The target is the flagellar assembly factor FliW from Armatimonadota.

Target sequence: MTILGTRFGDIDYSADDIITFEDGMIGFPKHHRYILLNTKPDTAFRWLQSLDEPTLAFLVAFPEMLVSGYSPLIDDRSVSELELTEECPKLLLTTVTIPPGKPNDMTTNLLGPIIVNGATMKAKQVVLQDDAYTVRHRVFAVTEKVAERAVA

Starting minibinder sequence: NSENLSKKQIKDIKELIKIMKKYYEAQENGESSDVKSKIFKKAGKQLAKVLRSLSKDQIDDLFDYIIENAAEYLLIFHAVYVYVQREHPEIFQ

Predicted complex (target, then binder):
């Protein structure tokens, strides 16, 4: 299968790659089918490309690679809707916001994760009820700490 | 955004991406710290070359290019960017 005319060109995908959002992303309720691009293992960023609208894609991050111990508590309704079990593979993604003119200050929304059931490929963007996480976590904080240690 | 970069600037950024890809592969292959450090410093030299060719207005265009064309290497890119800030602070004046 191929989606034509994305910002990344024409993209080939299989049915097994399709991530289905029954309710869509927040702000995009009518777009239900997505794929992840840039799938190299152990890398923190992906593009979440809509299959319903070729010009729609979100830059997303794996929050577990940016924040040690990121472990959101998922509400019971979302657990039921996504058919989550203890055993199923789970994927957590968070959208990235790039402030105009200040790309070094880009952030990710830790309060609004996307949760994917890796067995069913069902996904939902949730708003966490726990205020422990911020909507504007700086994605480059981790690389700034590495540079500071190298100076010391 | 990325349309504001010259063909020469884009060529130099593509070379940076190739070096960052080699750094990623060295990490995945479990290469020694010495091998990874040499590749990382080579990426630093290439990024410094890119940054010296940019106007201050084009820093956003650089980030946009990396985000759109090499998002998987974005953390590597930023680590190299911070290294260059430390090693060549004159570029950022």

All structures and binding effects here are computational predictions, and none has been measured experimentally.

## Mutant 1: A79L

A79L is predicted to impair binding severely. In the starting design, our first baseline, A79 lies in the binder's helix 4 and rests against target T143. With leucine there, no reliable pose emerges. The likely reason is that the helix sits too close to the target to accommodate a larger side chain.

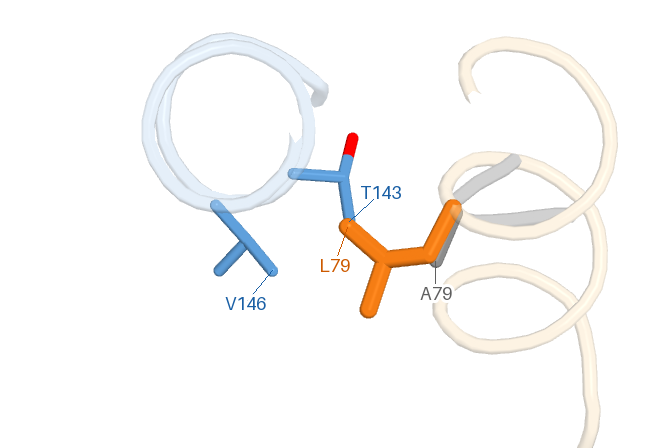
A79L laid onto the earlier design's pose near target T143 and V146, with the old side chain gray, the new one orange and target residues blue. Dashes in these pictures mark polar contacts in a single prediction; some don't hold up in repeat predictions, and the text doesn't count them.

## Mutant 2: F63Q

The F63Q variant's predicted grip on the target is far looser than before. F63, in binder helix 3, packs against target P103, N104 and F140. The mutant docks differently, with Q63 touching target F28 and K30 and hydrogen bonding to H31 and the K30 backbone. This suggests that an aromatic ring helps hold the original pose in a way that a flexible amide cannot.

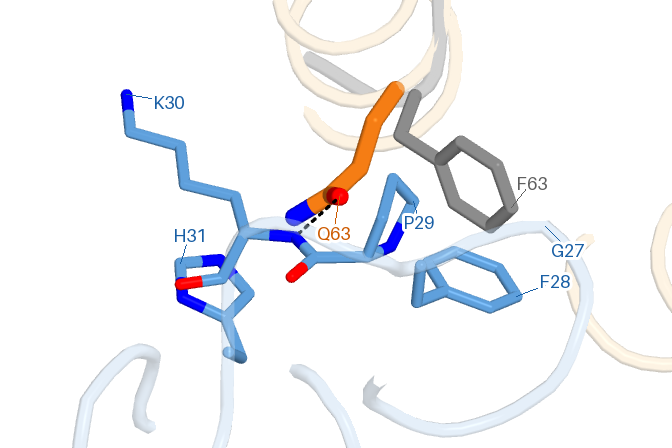
F63Q beside target F28, K30 and H31, with the old binder laid onto the new pose.

## Mutant 3: E68L

In the model, the E68L variant looks like a better binder than the baseline. E68, in binder helix 3, only grazes target R7, F8 and W47, whereas leucine settles against R7 and F8. Binder E28 also comes to rest on target D42. A nonpolar side chain plausibly suits the F8 ring and the hydrocarbon stem of R7 better than a carboxylate does. E68L is carried forward in the new baseline.

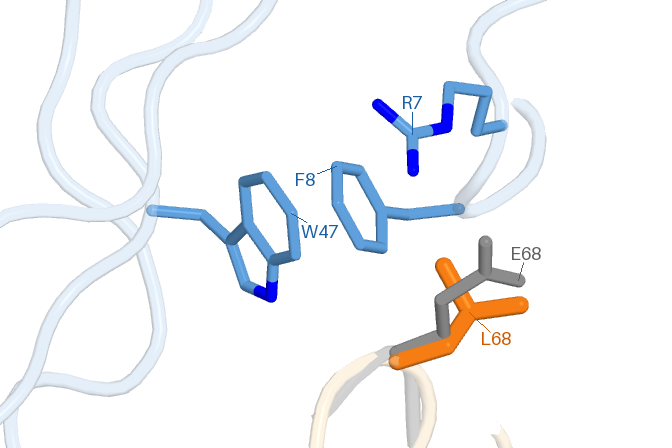
E68L with target R7, F8 and W47.

## Mutant 4: E28M + D60V

What is modeled here is E28M + D60V, and it appears to impair binding. E28, in binder helix 1, lies against the like-charged target D42; methionine removes that repulsion and touches both P41 and D42. In helix 3, V60 meets target G101 and P103 just as D60 does. These contacts do not explain the loss, and this mutant alone cannot assign it to either substitution.

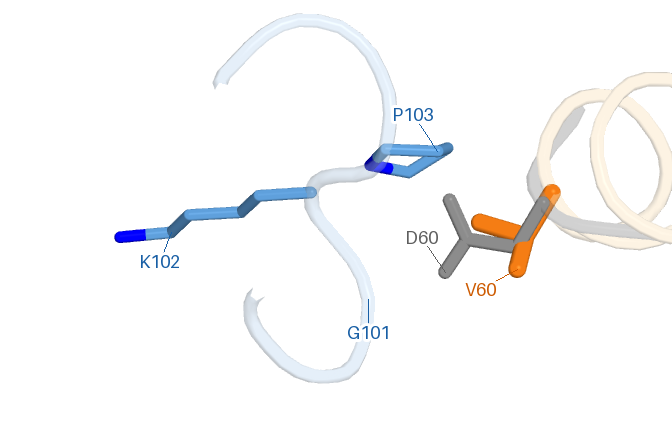
D60V beside target G101, K102 and P103.

## Mutant 5: E72V + R86N

For E72V + R86N, predicted binding worsens sharply. E72, in the loop before binder helix 4, hydrogen bonds to target N38 and packs against N38, K40 and T43. R86, in helix 4, leans on target E148. The mutant has no dependable pose. Valine cannot make glutamate's side-chain hydrogen bond, and asparagine lacks arginine's reach and charge, so either could contribute.

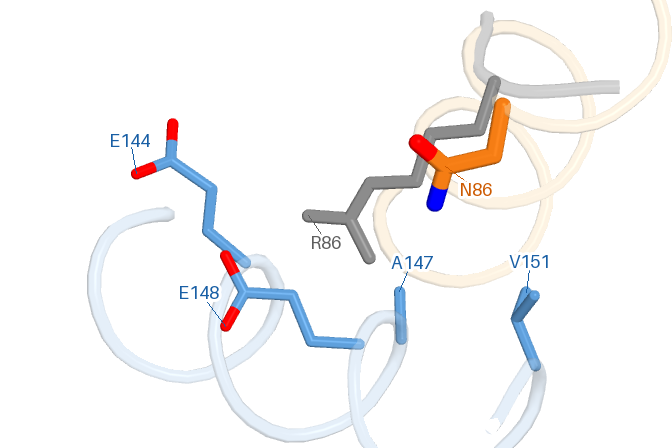
R86N laid onto the earlier design's pose, near target E144, A147, E148 and V151.

## Mutant 6: Y24W + H78V

Y24W + H78V is expected to weaken binding greatly. Y24, in binder helix 1, lies against target K40 and T43 and hydrogen bonds to the P41 backbone. H78, in helix 4, hydrogen bonds to target N104 and T143 while packing on F140 and T143. The mutant cannot be placed with confidence. Tryptophan lacks the tyrosine hydroxyl and valine has no polar group, so both sites may lose hydrogen bonds.

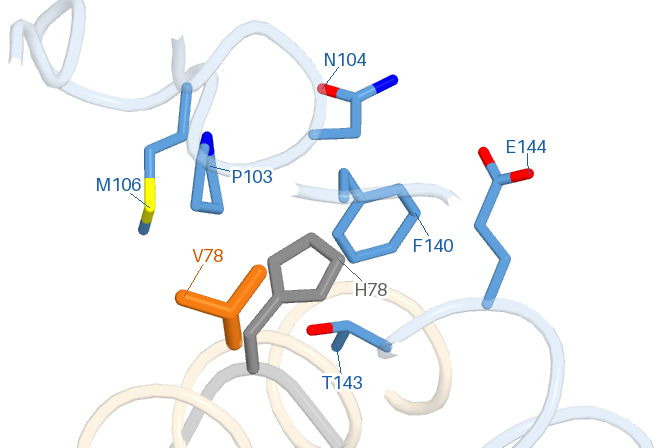
H78V among target P103, N104, M106, F140, T143 and E144.

## Mutant 7: Y24D

The Y24D variant's modeled hold on the target is much looser than the baseline's. Aspartate gives up the tyrosine's packing and its hydrogen bond to target P41, forming a salt bridge with K40 instead. Binder E28 also pairs with K40 and leaves D42, while binder Y81 reaches target N104 and binder D60 leaves P103. Exposed salt bridges compete with water and often gain little, which may be why they fail to replace a well-seated ring.

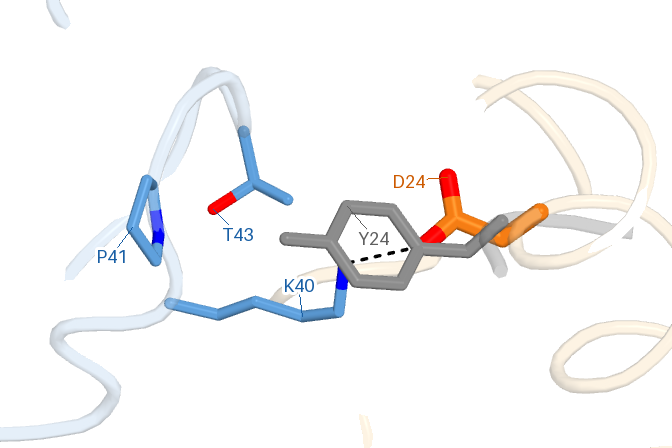
Y24D with target K40, P41 and T43.

## Mutant 8: Y24D + L75W

The Y24D + L75W variant is predicted to be a far worse binder than the baseline. L75, in binder helix 4, fills a largely hydrophobic pocket formed by target A44, F45, L66, F140 and T143. The mutant yields no trustworthy pose. Tryptophan may overfill the pocket, but Y24D is already very costly alone, so the effect of L75W remains uncertain.

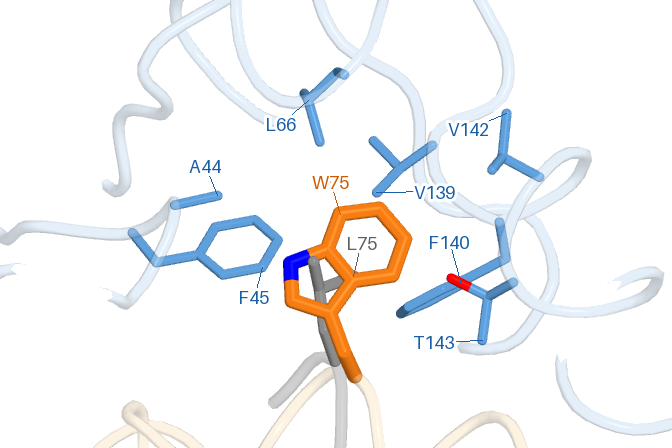
L75W among target A44, F45, L66, V139, F140, V142 and T143.

## Mutant 9: E72Y + L74G

Here the model contains E72Y + L74G, which appears to damage binding severely. Binder E72 normally hydrogen bonds to target N38, and L74, in helix 4, packs against target F45, M106 and F140. No convincing pose remains. Tyrosine puts a bulky ring in a polar site, while glycine removes hydrophobic packing and tends to destabilize helices; their effects cannot be separated here.

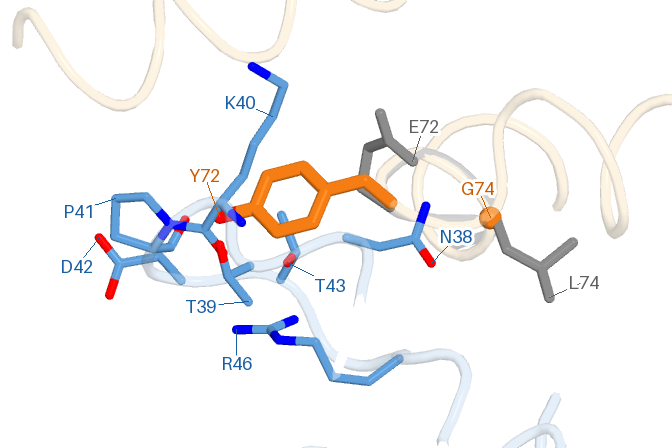
E72Y + L74G laid onto the earlier design's pose, with target residues including N38, K40 and T43.

## Mutant 10: F63Y + L68M

With F63Y + L68M, computed binding worsens. Binder Y63 still packs on target P103, but now hydrogen bonds to N104 instead of packing against it. M68 keeps leucine's contacts with target R7 and F8 and adds W47. Meanwhile, binder H78 loses its hydrogen bond to target T143. That loss may outweigh the additions, although we cannot tell which substitution causes it.

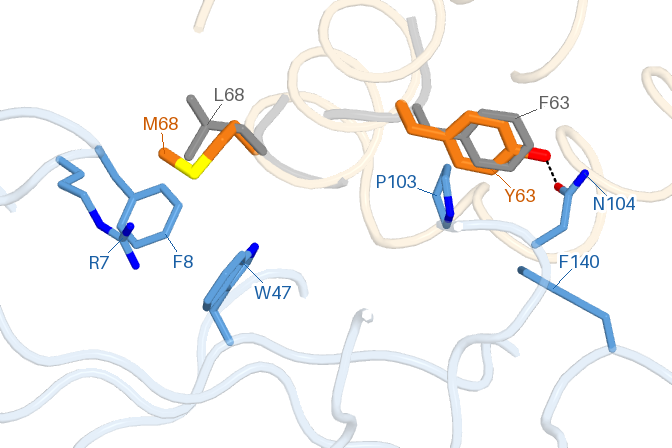
F63Y + L68M with target R7, F8, W47, P103, N104 and F140.

## Mutant 11: F63W + R86K

F63W + R86K is predicted to improve binding. In the baseline, binder F63 packs on target P103 and N104; tryptophan keeps these and reaches F140 too. K86 only brushes target E148, where arginine rests against it. Elsewhere, binder F40 in helix 2 meets target A150, and binder D60 withdraws from target G101 and P103. The broader ring is a plausible source of the gain, though neither substitution is tested alone. Both join E68L in the new baseline.

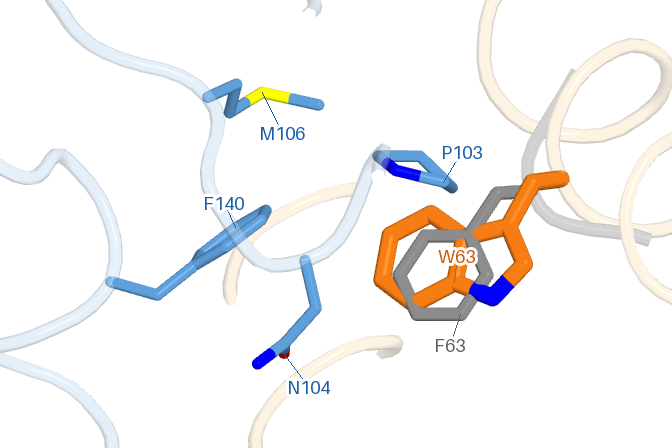
F63W with target P103, N104, M106 and F140.

## Mutant 12: E28R

The E28R variant's predicted grip is about as tight as before. At binder position 28, arginine replaces the repulsion from target D42 with a salt bridge and also touches P41. The pairing looks attractive, but water may screen charges here enough that their sign matters little. The baseline keeps E28.

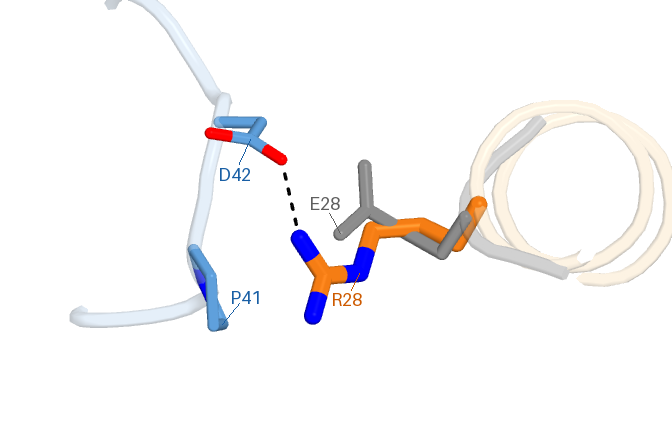
E28R with target P41 and D42.

## Mutant 13: E72F

The E72F variant looks, by prediction, like a far worse binder than the baseline. Phenylalanine cannot reproduce binder E72's hydrogen bond to target N38, and no credible pose is found. Position 72 is now changed alone, and the result agrees with the mutants carrying valine or tyrosine there. Glutamate's slender shape and carboxylate seem well matched to target N38, K40 and T43.

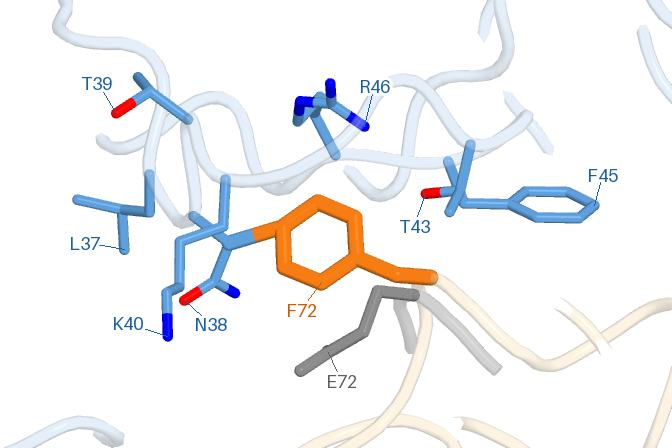
E72F near target residues including N38, K40 and T43.

## Mutant 14: E25D

The modeled substitution is E25D, and it appears to leave binding essentially unaffected. Neither acid makes lasting contact with the target from this position in binder helix 1. Shortening such a side chain while keeping its charge presumably changes little, and E25 stays.

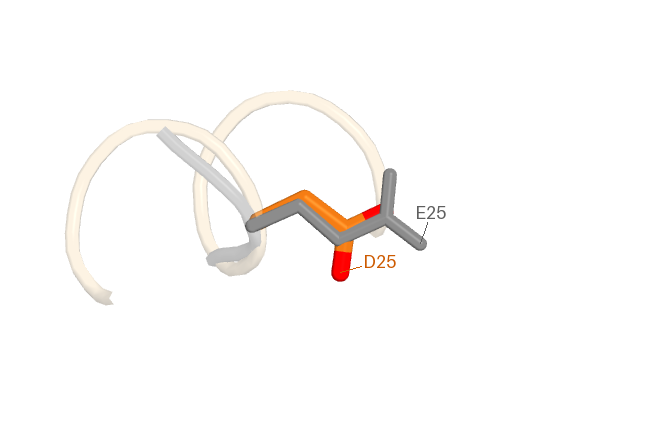
E25D, with no target residue close enough to be drawn.

## Mutant 15: Y83F

For Y83F, predicted binding worsens. Y83, in binder helix 4, rests on target V151, and phenylalanine touches both A150 and V151. However, binder L74 loses contact with target M106, and binder E28 no longer packs on D42. Removing the hydroxyl may shift how the binder sits, though the local contacts do not show why.

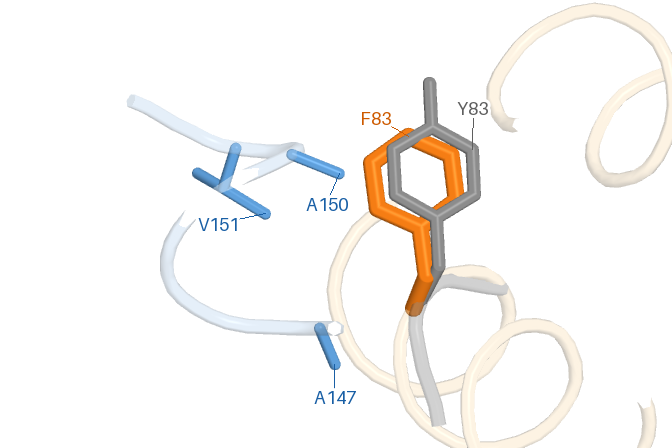
Y83F with target A147, A150 and V151.

## Mutant 16: E28M

E28M is expected to make little difference to binding. Binder M28 packs against target D42 without glutamate's repulsion, yet like arginine it brings no clear gain and is not kept. This points to D60V as the likelier liability in mutant 4, although the baseline has changed since then.

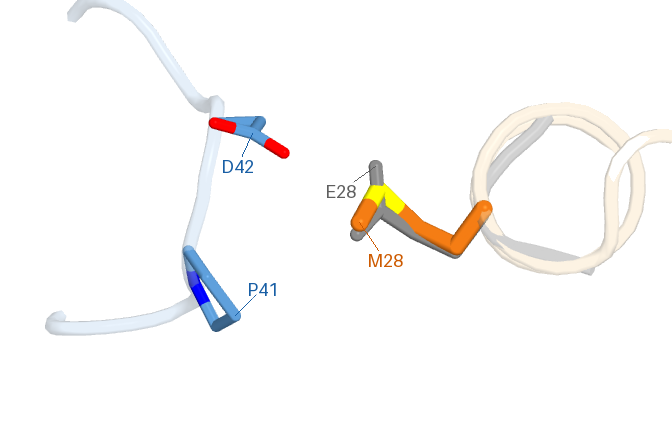
E28M with target P41 and D42.

## Mutant 17: N1S + N29K

The N1S + N29K variant's computed grip is neither appreciably tighter nor looser than before. Position 1 is at the binder's N terminus and position 29 is in helix 1. Neither engages the target steadily before or after substitution, which fits the neutral outcome. The baseline stands.

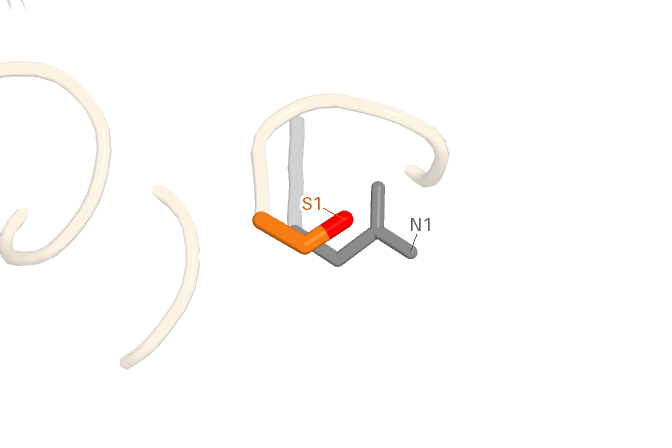
N1S, with no target residue near enough to be shown.

## What FliW wants from a binder

The best design is mutant 11, carrying F63W + E68L + R86K. It has a confidently modeled interface and is predicted to bind far better than the starting design.

Final sequence: NSENLSKKQIKDIKELIKIMKKYYEAQENGESSDVKSKIFKKAGKQLAKVLRSLSKDQIDDLWDYIILNAAEYLLIFHAVYVYVQKEHPEIFQ

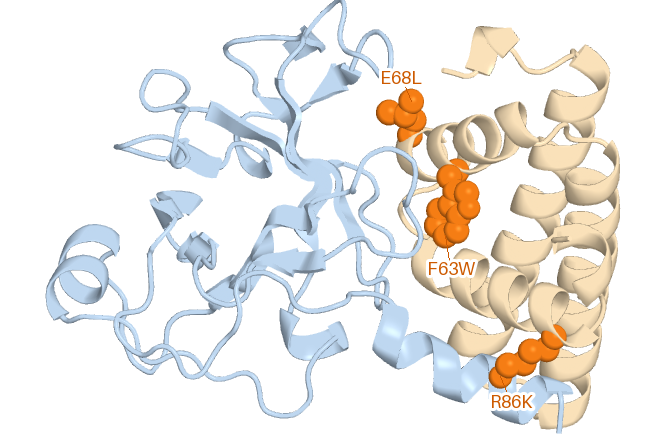
The whole final complex, with the target pale blue, the binder pale orange and side chains that differ from the start as orange spheres.

The predictions favor a hydrophobic core supplied by binder helices 3 and 4. Binder L74 and L75 cover target F45 and F140, while binder I67 packs on target W47, I98 and M106 and makes a backbone hydrogen bond to W47. These are supported mainly by their contacts, since none is changed alone. Leucine is favored over glutamate at binder position 68, against target F8. Position 63 appears to need an aromatic ring against target P103, N104 and F140, with tryptophan, accompanied by K86, faring best.

Around this core, the predictions favor keeping binder Y24 for its packing and hydrogen bond to target P41, and binder E72 for its hydrogen bond to target N38. Binder H78, which bonds to target N104 and T143, also seems worth preserving, though the evidence is less direct. Along the target's C-terminal helix, they favor a small residue at binder position 79 and tyrosine over phenylalanine at 83.

The changes to avoid are added bulk at binder position 79, glutamine at 63, aspartate at 24, and aromatic or nonpolar replacements at 72. Adjusting charge at binder position 28, or altering residues that do not touch the target, brings little predicted benefit in these mutants.